# Engineering a Minibinder Against a Bacterial Transcriptional Regulator

The target, a bacterial DNA-binding transcriptional regulator, has the sequence: MTVDRSWRDPDTRALFSAVLTLETVDEAAIFFRDLCTRKEISDLSQRWAVVRQLDRGLPYRQISEVTGAATATITRINQWLRHGTGGYRLALSRIQSTPDGMTR

The starting design, an 89-residue minibinder, has the sequence: GPEEQKIERAARKAADQSGILIRREVERQRRLKQQGGYDELAALDALDRLFTKIGKIAMAVFAGLTDDQQEKAADLFDKYVDETNAEAQ

The site on the target is largely helical. Pro59, Tyr60, Arg61 and Gln62 form one part, a helical stretch from Thr71 to His83 forms another, and a loop near the N-terminus contributes Arg5, Trp7 and Arg8. The binder meets this surface mainly with its second and third helices.

All structures and outcomes here are computed rather than measured, and reflect a model's assessment of the interface. Each step makes one or more changes to the parent, the best design so far, and only a variant that ranks higher replaces it.

## The target's N-terminal loop

When it comes to step 1, E40I/L41A, predicted binding gets worse. In the parent, Glu40 on helix 2 forms a salt bridge with target Arg8, while its neighbour Leu41 rests against target Arg5 and Trp7. Isoleucine carries no charge and alanine offers little packing surface, and the variant cannot be placed on the target with confidence. Either loss could be responsible. The starting design remains the parent.

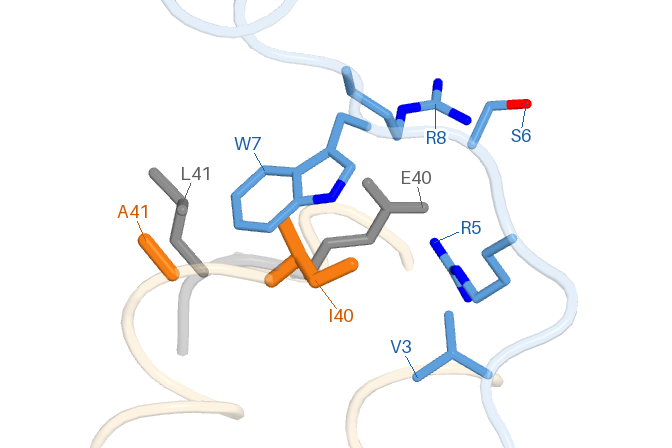
E40I/L41A beside target Arg5, Trp7 and Arg8, with old side chains in gray, new ones in orange and target residues in blue. Throughout, dashed lines are the polar contacts of just the one model drawn; the text counts only contacts that most of the models share.

## Helix 3 opposite target Tyr60, Arg61 and Gln79

Step 2, A74W, seems to help predicted binding greatly. Binder Ala74 touches target Tyr60 with only a methyl group for a side chain. Tryptophan keeps that contact and also reaches target Thr75, which suggests that its broad ring fills space that alanine leaves empty.

Elsewhere, binder Asp48 gains packing and a hydrogen bond with target Trp80, and binder Asp68 gains a salt bridge with target Arg61. Binder Ile22 and Phe62 lose touch with target His83 and Thr71, respectively. A74W is carried forward.

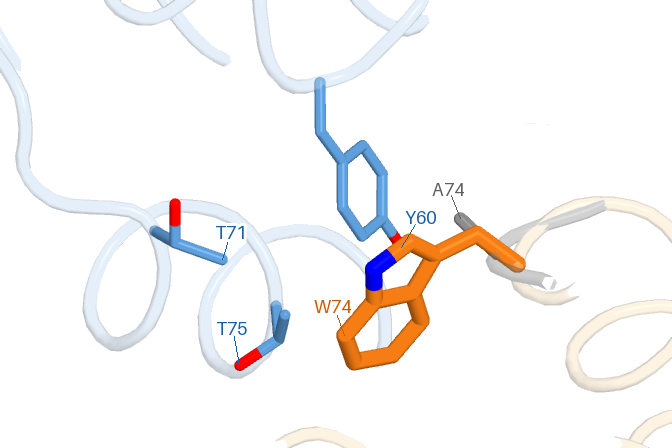
A74W with target Tyr60, Thr71 and Thr75.

In step 3, the F77M variant is predicted to perform far worse than the parent. Binder Phe77 only grazes target Gln79, yet with methionine in its place no reliable bound arrangement emerges. So slight a contact does not explain so large an effect. Phe77 stays.

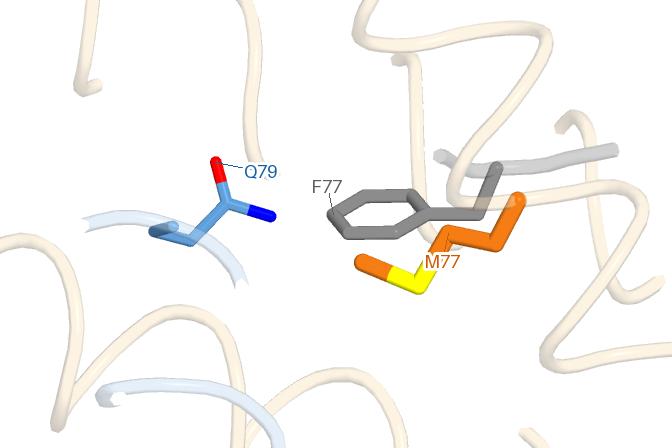
F77M beside target Gln79.

The E71W variant of step 4 is expected to lose a great deal of affinity. Binder Glu71 lies against target Pro59 and pairs its negative charge with target Arg61. Tryptophan gives up both interactions and instead spreads over target Tyr60, Arg61, Ser64 and Thr71.

Binder Asp75 and Asp78 gain contacts around target Tyr60, but binder Met59 leaves target Thr71 and Ala72, and binder Asp67 stops packing against target Arg61. The bulky ring appears to make its contacts at the expense of existing ones, and the change is dropped.

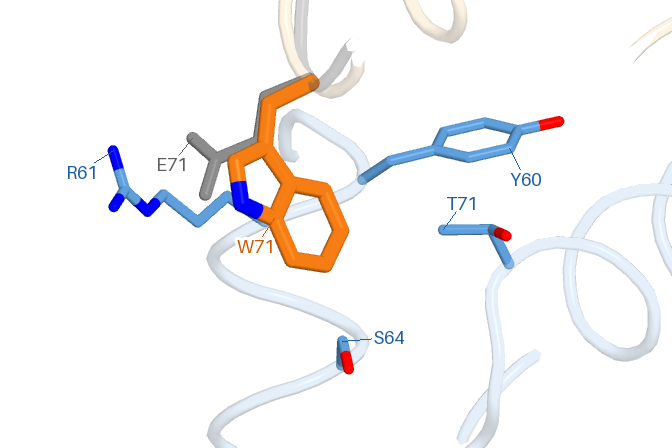
E71W with target Tyr60, Arg61, Ser64 and Thr71, the old binder laid onto the new pose.

Step 5 examines E71L, and modelled binding is sharply diminished by it. Leucine is much closer in size to glutamate, but it cannot form the salt bridge with target Arg61, and the variant's position on the target becomes uncertain. Together with step 4, this suggests that binder position 71 needs a polar group. The parent keeps Glu71.

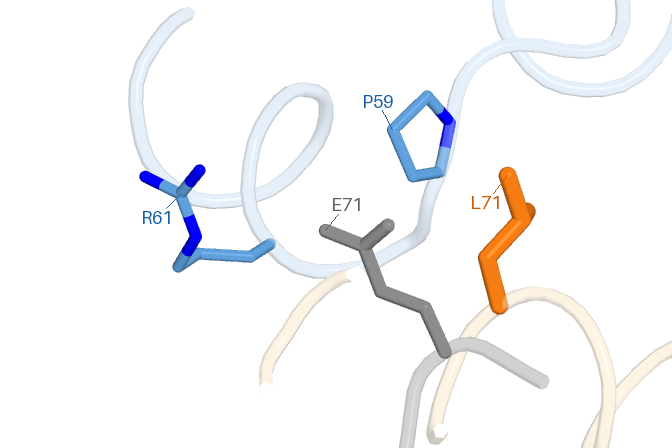
E71L beside target Pro59 and Arg61.

## The target helix from Arg76 to His83

As for step 6, N85W, predicted binding gets better. In the parent, Asn85 near the end of helix 3 rests against target His83, and tryptophan has the same partner. A plausible reading is that the indole covers the histidine ring more fully than a small amide can. N85W joins A74W in the parent.

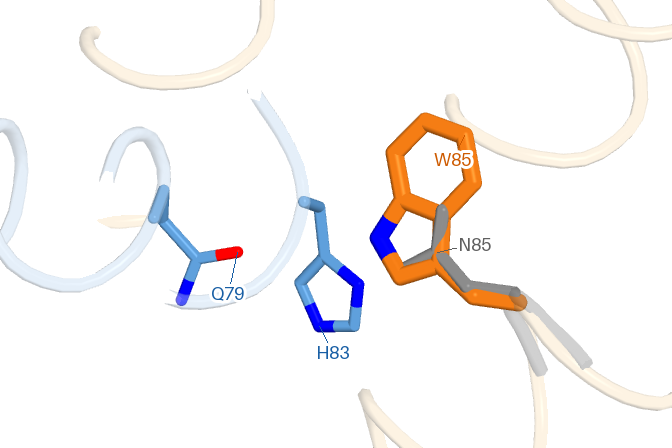
N85W with target Gln79 and His83.

Step 7, F51T, seems to hurt predicted binding badly. Binder Phe51 projects from helix 2 and nestles among target Gln79, Trp80 and His83. Threonine is short, branched and partly polar, so it probably cannot span this patch, and the model finds no dependable placement for the variant. Phe51 is retained.

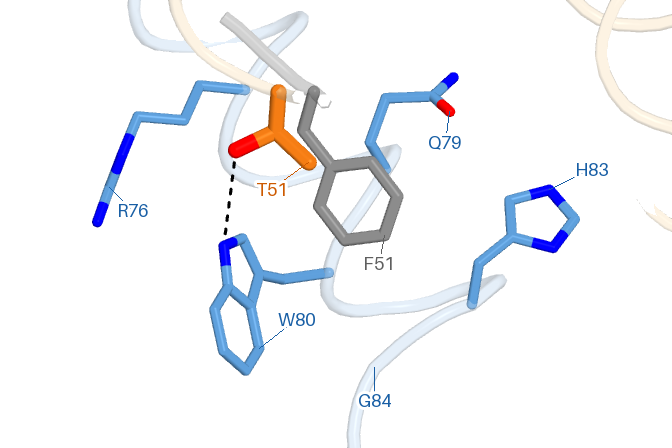
F51T among target Arg76, Gln79, Trp80 and His83.

In step 8, the F77S variant is predicted to perform on par with the parent. Serine gives up the marginal contact with target Gln79 and makes no lasting one of its own. The ring at binder position 77 therefore looks dispensable, and its loss alone is unlikely to account for the methionine result in step 3. The parent is unchanged.

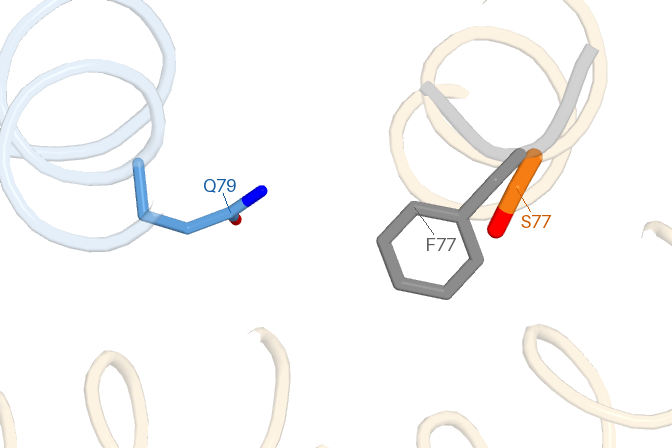
F77S beside target Gln79.

The W85S variant of step 9 is expected to lose much of the parent's affinity. Serine still touches target His83, and binder Leu44 even gains a contact with target Trp7. The contacts alone do not explain the drop, although serine presumably covers much less of the histidine. Trp85 stays.

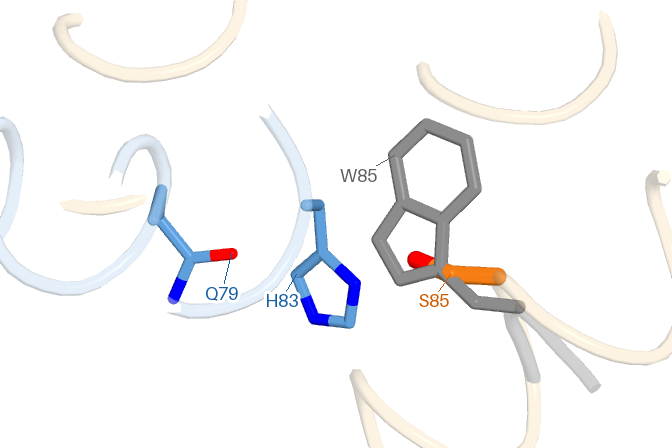
W85S with target Gln79 and His83.

Step 10 examines F51L, and computed binding is greatly diminished by it. Leucine keeps target Gln79 and Trp80 as partners and adds Arg76, but no longer reaches His83. Binder Ile54, Met59 and Asp82 also lose packing contacts, while binder Glu71 gains one with target Arg61 and binder Trp85 gains a hydrogen bond to target Gln79.

Since both threonine and leucine fare poorly, the position seems to need the reach and flat face of an aromatic ring as well as hydrophobicity. The parent keeps Phe51.

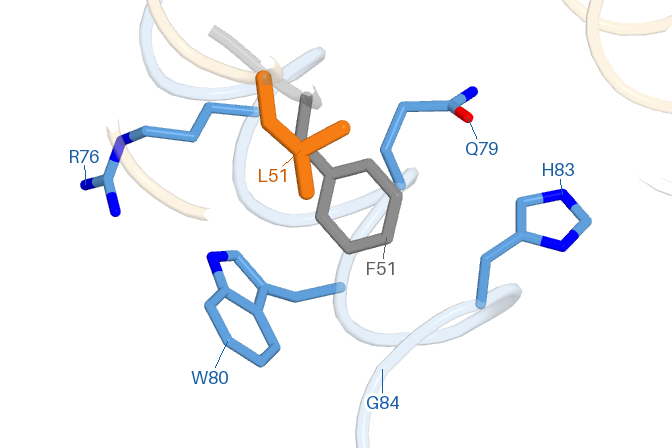
F51L among target Arg76, Gln79, Trp80 and His83.

When it comes to step 11, D39Q/D82S, predicted binding stays about where it was. Binder position 39 lies in a loop and has no persistent target contact with either side chain. On helix 3, Asp82 forms a salt bridge with target Arg82, and both touches and hydrogen-bonds to target His83. Serine hydrogen-bonds to both residues, which may make up for the missing charge. Neither change is kept.

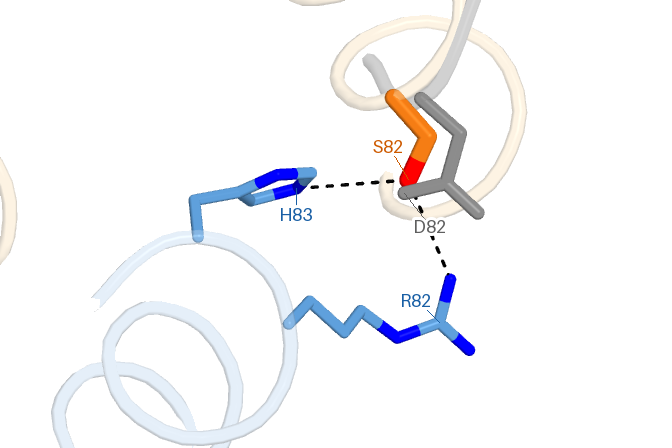
D82S beside target Arg82 and His83.

## The surface around target Tyr60 and Thr71

Step 12, D78S, seems to hurt predicted binding severely. Binder Asp78, on helix 3, hydrogen-bonds to target Tyr60 and Asn78, linking two segments of the site. Serine holds only the bond to target Asn78, and binder Leu41 also loses a contact with target Ser6. The same substitution is tolerated at binder position 82, perhaps because serine there still reaches both partners. Asp78 stays in the parent.

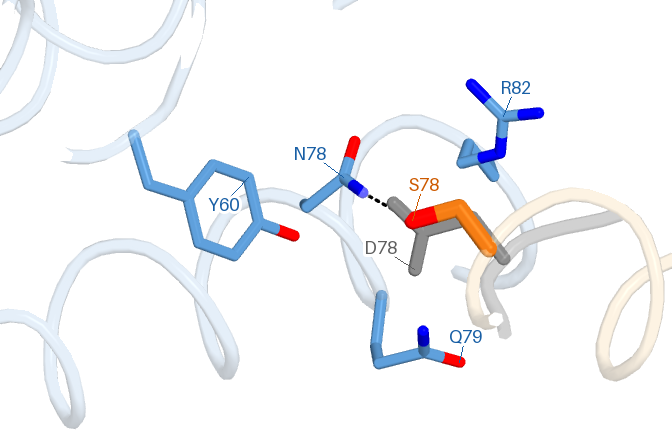
D78S with target Tyr60, Asn78, Gln79 and Arg82.

In step 13, the W74Q/W85S variant is predicted to perform far worse than the parent. Binder Gln74 still lies against target Tyr60 and hydrogen-bonds to its backbone, but the contact with target Thr75 is gone. Binder Ser85 hardly reaches target His83.

The binder also shifts. Its Ile22, Leu44 and Ala58 pick up contacts, while its Asp48 leaves target Trp80 and its Met59 leaves target Thr71. Because W85S is already very costly alone, the part played by W74Q cannot be separated out. Both tryptophans stay.

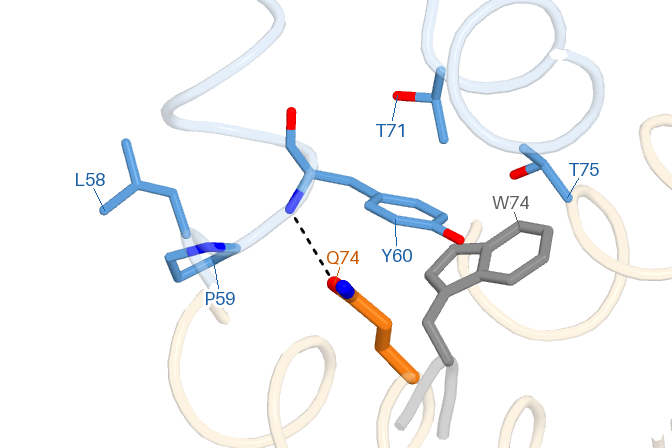
W74Q with target Pro59, Tyr60, Thr71 and Thr75.

The M59S/F77T variant of step 14 is expected to lose affinity. Binder Met59, on helix 2, lies across target Thr71 and Ala72, whereas serine merely brushes Thr71. Binder Thr77 makes no stable target contact, and binder Asp67 and Glu71 gain contacts with target Arg61. Lost methionine packing is a reasonable explanation, but position 77 responds too erratically for F77T to be ruled out. The pair is discarded.

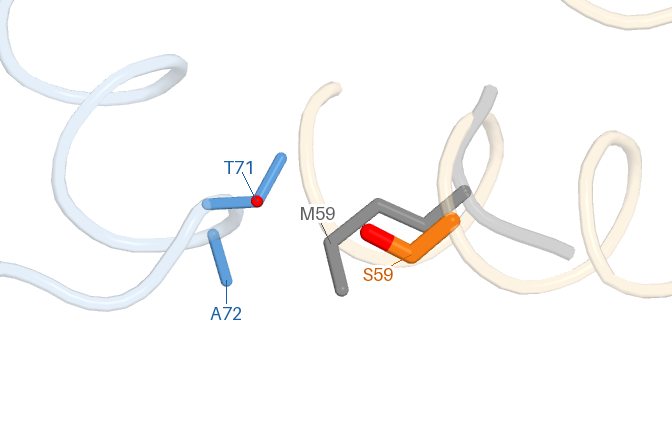
M59S beside target Thr71 and Ala72.

Step 15 examines E71N/W74Y, and modelled binding is enhanced by the pair. In this parent, Glu71 only rests against target Pro59. Asparagine keeps that contact, packs against target Arg61, and hydrogen-bonds to target Gln62 and the backbone of target Tyr60 and Arg61. Binder Tyr74 preserves the aromatic contact with target Tyr60 and trades target Thr75 for Thr71, with which it both packs and forms a hydrogen bond.

Binder Gln70, Asp78 and Trp85 gain contacts as well, while binder Ile54 and Met59 lose some packing and binder Asp68 loses its salt bridge with target Arg61. A compact amide and a hydroxyl-bearing ring appear well matched to this partly polar surface, but neither can take the credit alone. Both changes are carried forward.

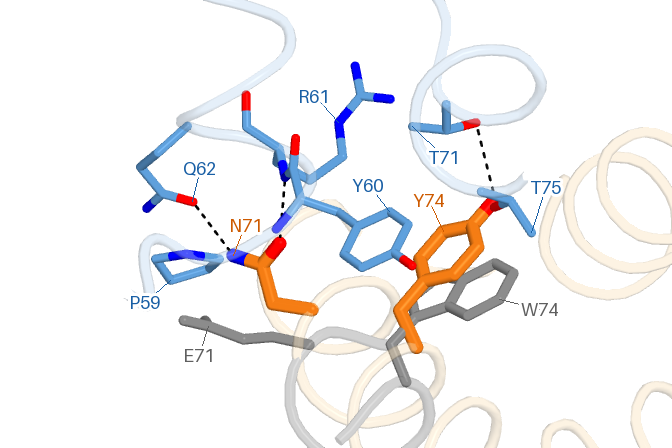
E71N/W74Y with target Pro59, Tyr60, Arg61, Gln62, Thr71 and Thr75.

## The two ends of helix 3

As for step 16, W85T, predicted binding stays roughly where it was. Threonine loses the tryptophan's hydrogen bond to target Gln79 but still rests against target His83. A large ring is therefore not essential in this parent. Threonine's extra methyl group may supply packing that serine lacks, although serine is tested in a different parent, so the comparison is imperfect. Trp85 is retained.

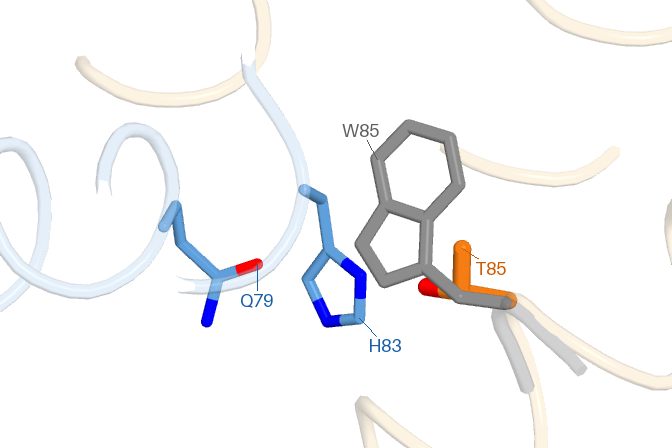
W85T with target Gln79 and His83.

Step 17, D67Y, seems neutral for predicted binding. Binder Asp67 lies against target Arg61 and forms a salt bridge with it. Tyrosine packs along target Arg61, Gln62 and Glu65 and hydrogen-bonds to the latter two, while binder Gln70 gains a hydrogen bond to target Arg61. The wider contact may simply offset the lost charge pair. Asp67 stays.

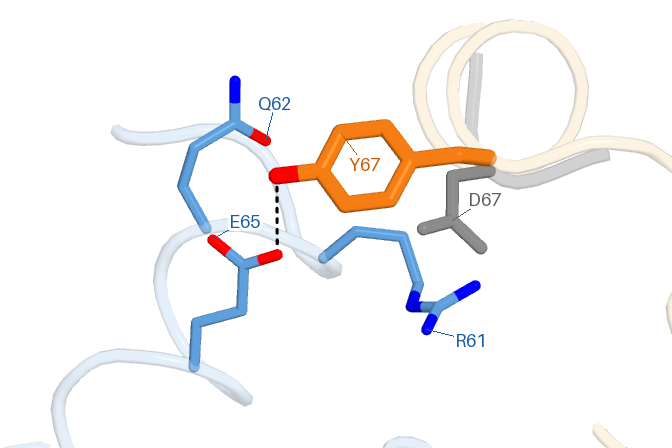
D67Y beside target Arg61, Gln62 and Glu65.

In step 18, the D82H variant is predicted to perform about as well as the parent. Histidine replaces the salt bridge to target Arg82 with a hydrogen bond and packing, and it leans on target His83 where aspartate forms a hydrogen bond. Binder Leu47 loses its contact with target Trp80. As in step 11, the position appears to manage without a negative charge. The parent is unchanged.

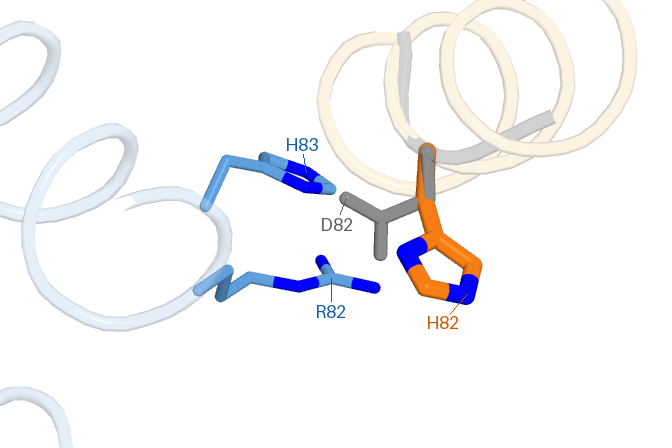
D82H beside target Arg82 and His83.

## The interface as a whole

The best design is the variant from step 15, which differs from the start by E71N/A74Y/N85W. It ranks far above the start in predicted binding, and its interface is modelled with confidence.

Its sequence is: GPEEQKIERAARKAADQSGILIRREVERQRRLKQQGGYDELAALDALDRLFTKIGKIAMAVFAGLTDDQQNKAYDLFDKYVDETWAEAQ

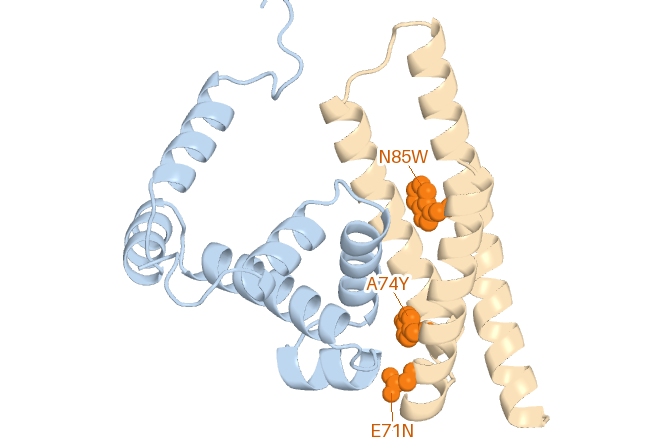
The whole final complex, with the target in pale blue, the binder in pale orange and the side chains that differ from the start as orange spheres.

The predictions favor a binder with two aromatic anchors. One is phenylalanine at position 51, set against target Arg76, Gln79, Trp80 and His83. The other is tryptophan or tyrosine at position 74, against target Tyr60. They also favor polar side chains beside that second anchor: aspartate at binder position 78, linking target Tyr60 and Asn78, and a polar residue at binder position 71, with Asn71 plus Tyr74 the best pairing tried.

At binder position 85, packing against target His83 is favored, with tryptophan doing well and threonine matching it in the best design. Binder positions 67 and 82 are more permissive and can exchange their salt bridges for hydrogen bonds and packing. Binder Glu40, Leu41 and Met59 are prudent to keep, though the evidence for them comes only from paired changes.

On the binder, the predictions argue against leucine or threonine at 51, hydrophobic side chains at 71, serine at 78 or 85, and, for reasons the contacts leave unexplained, methionine at 77.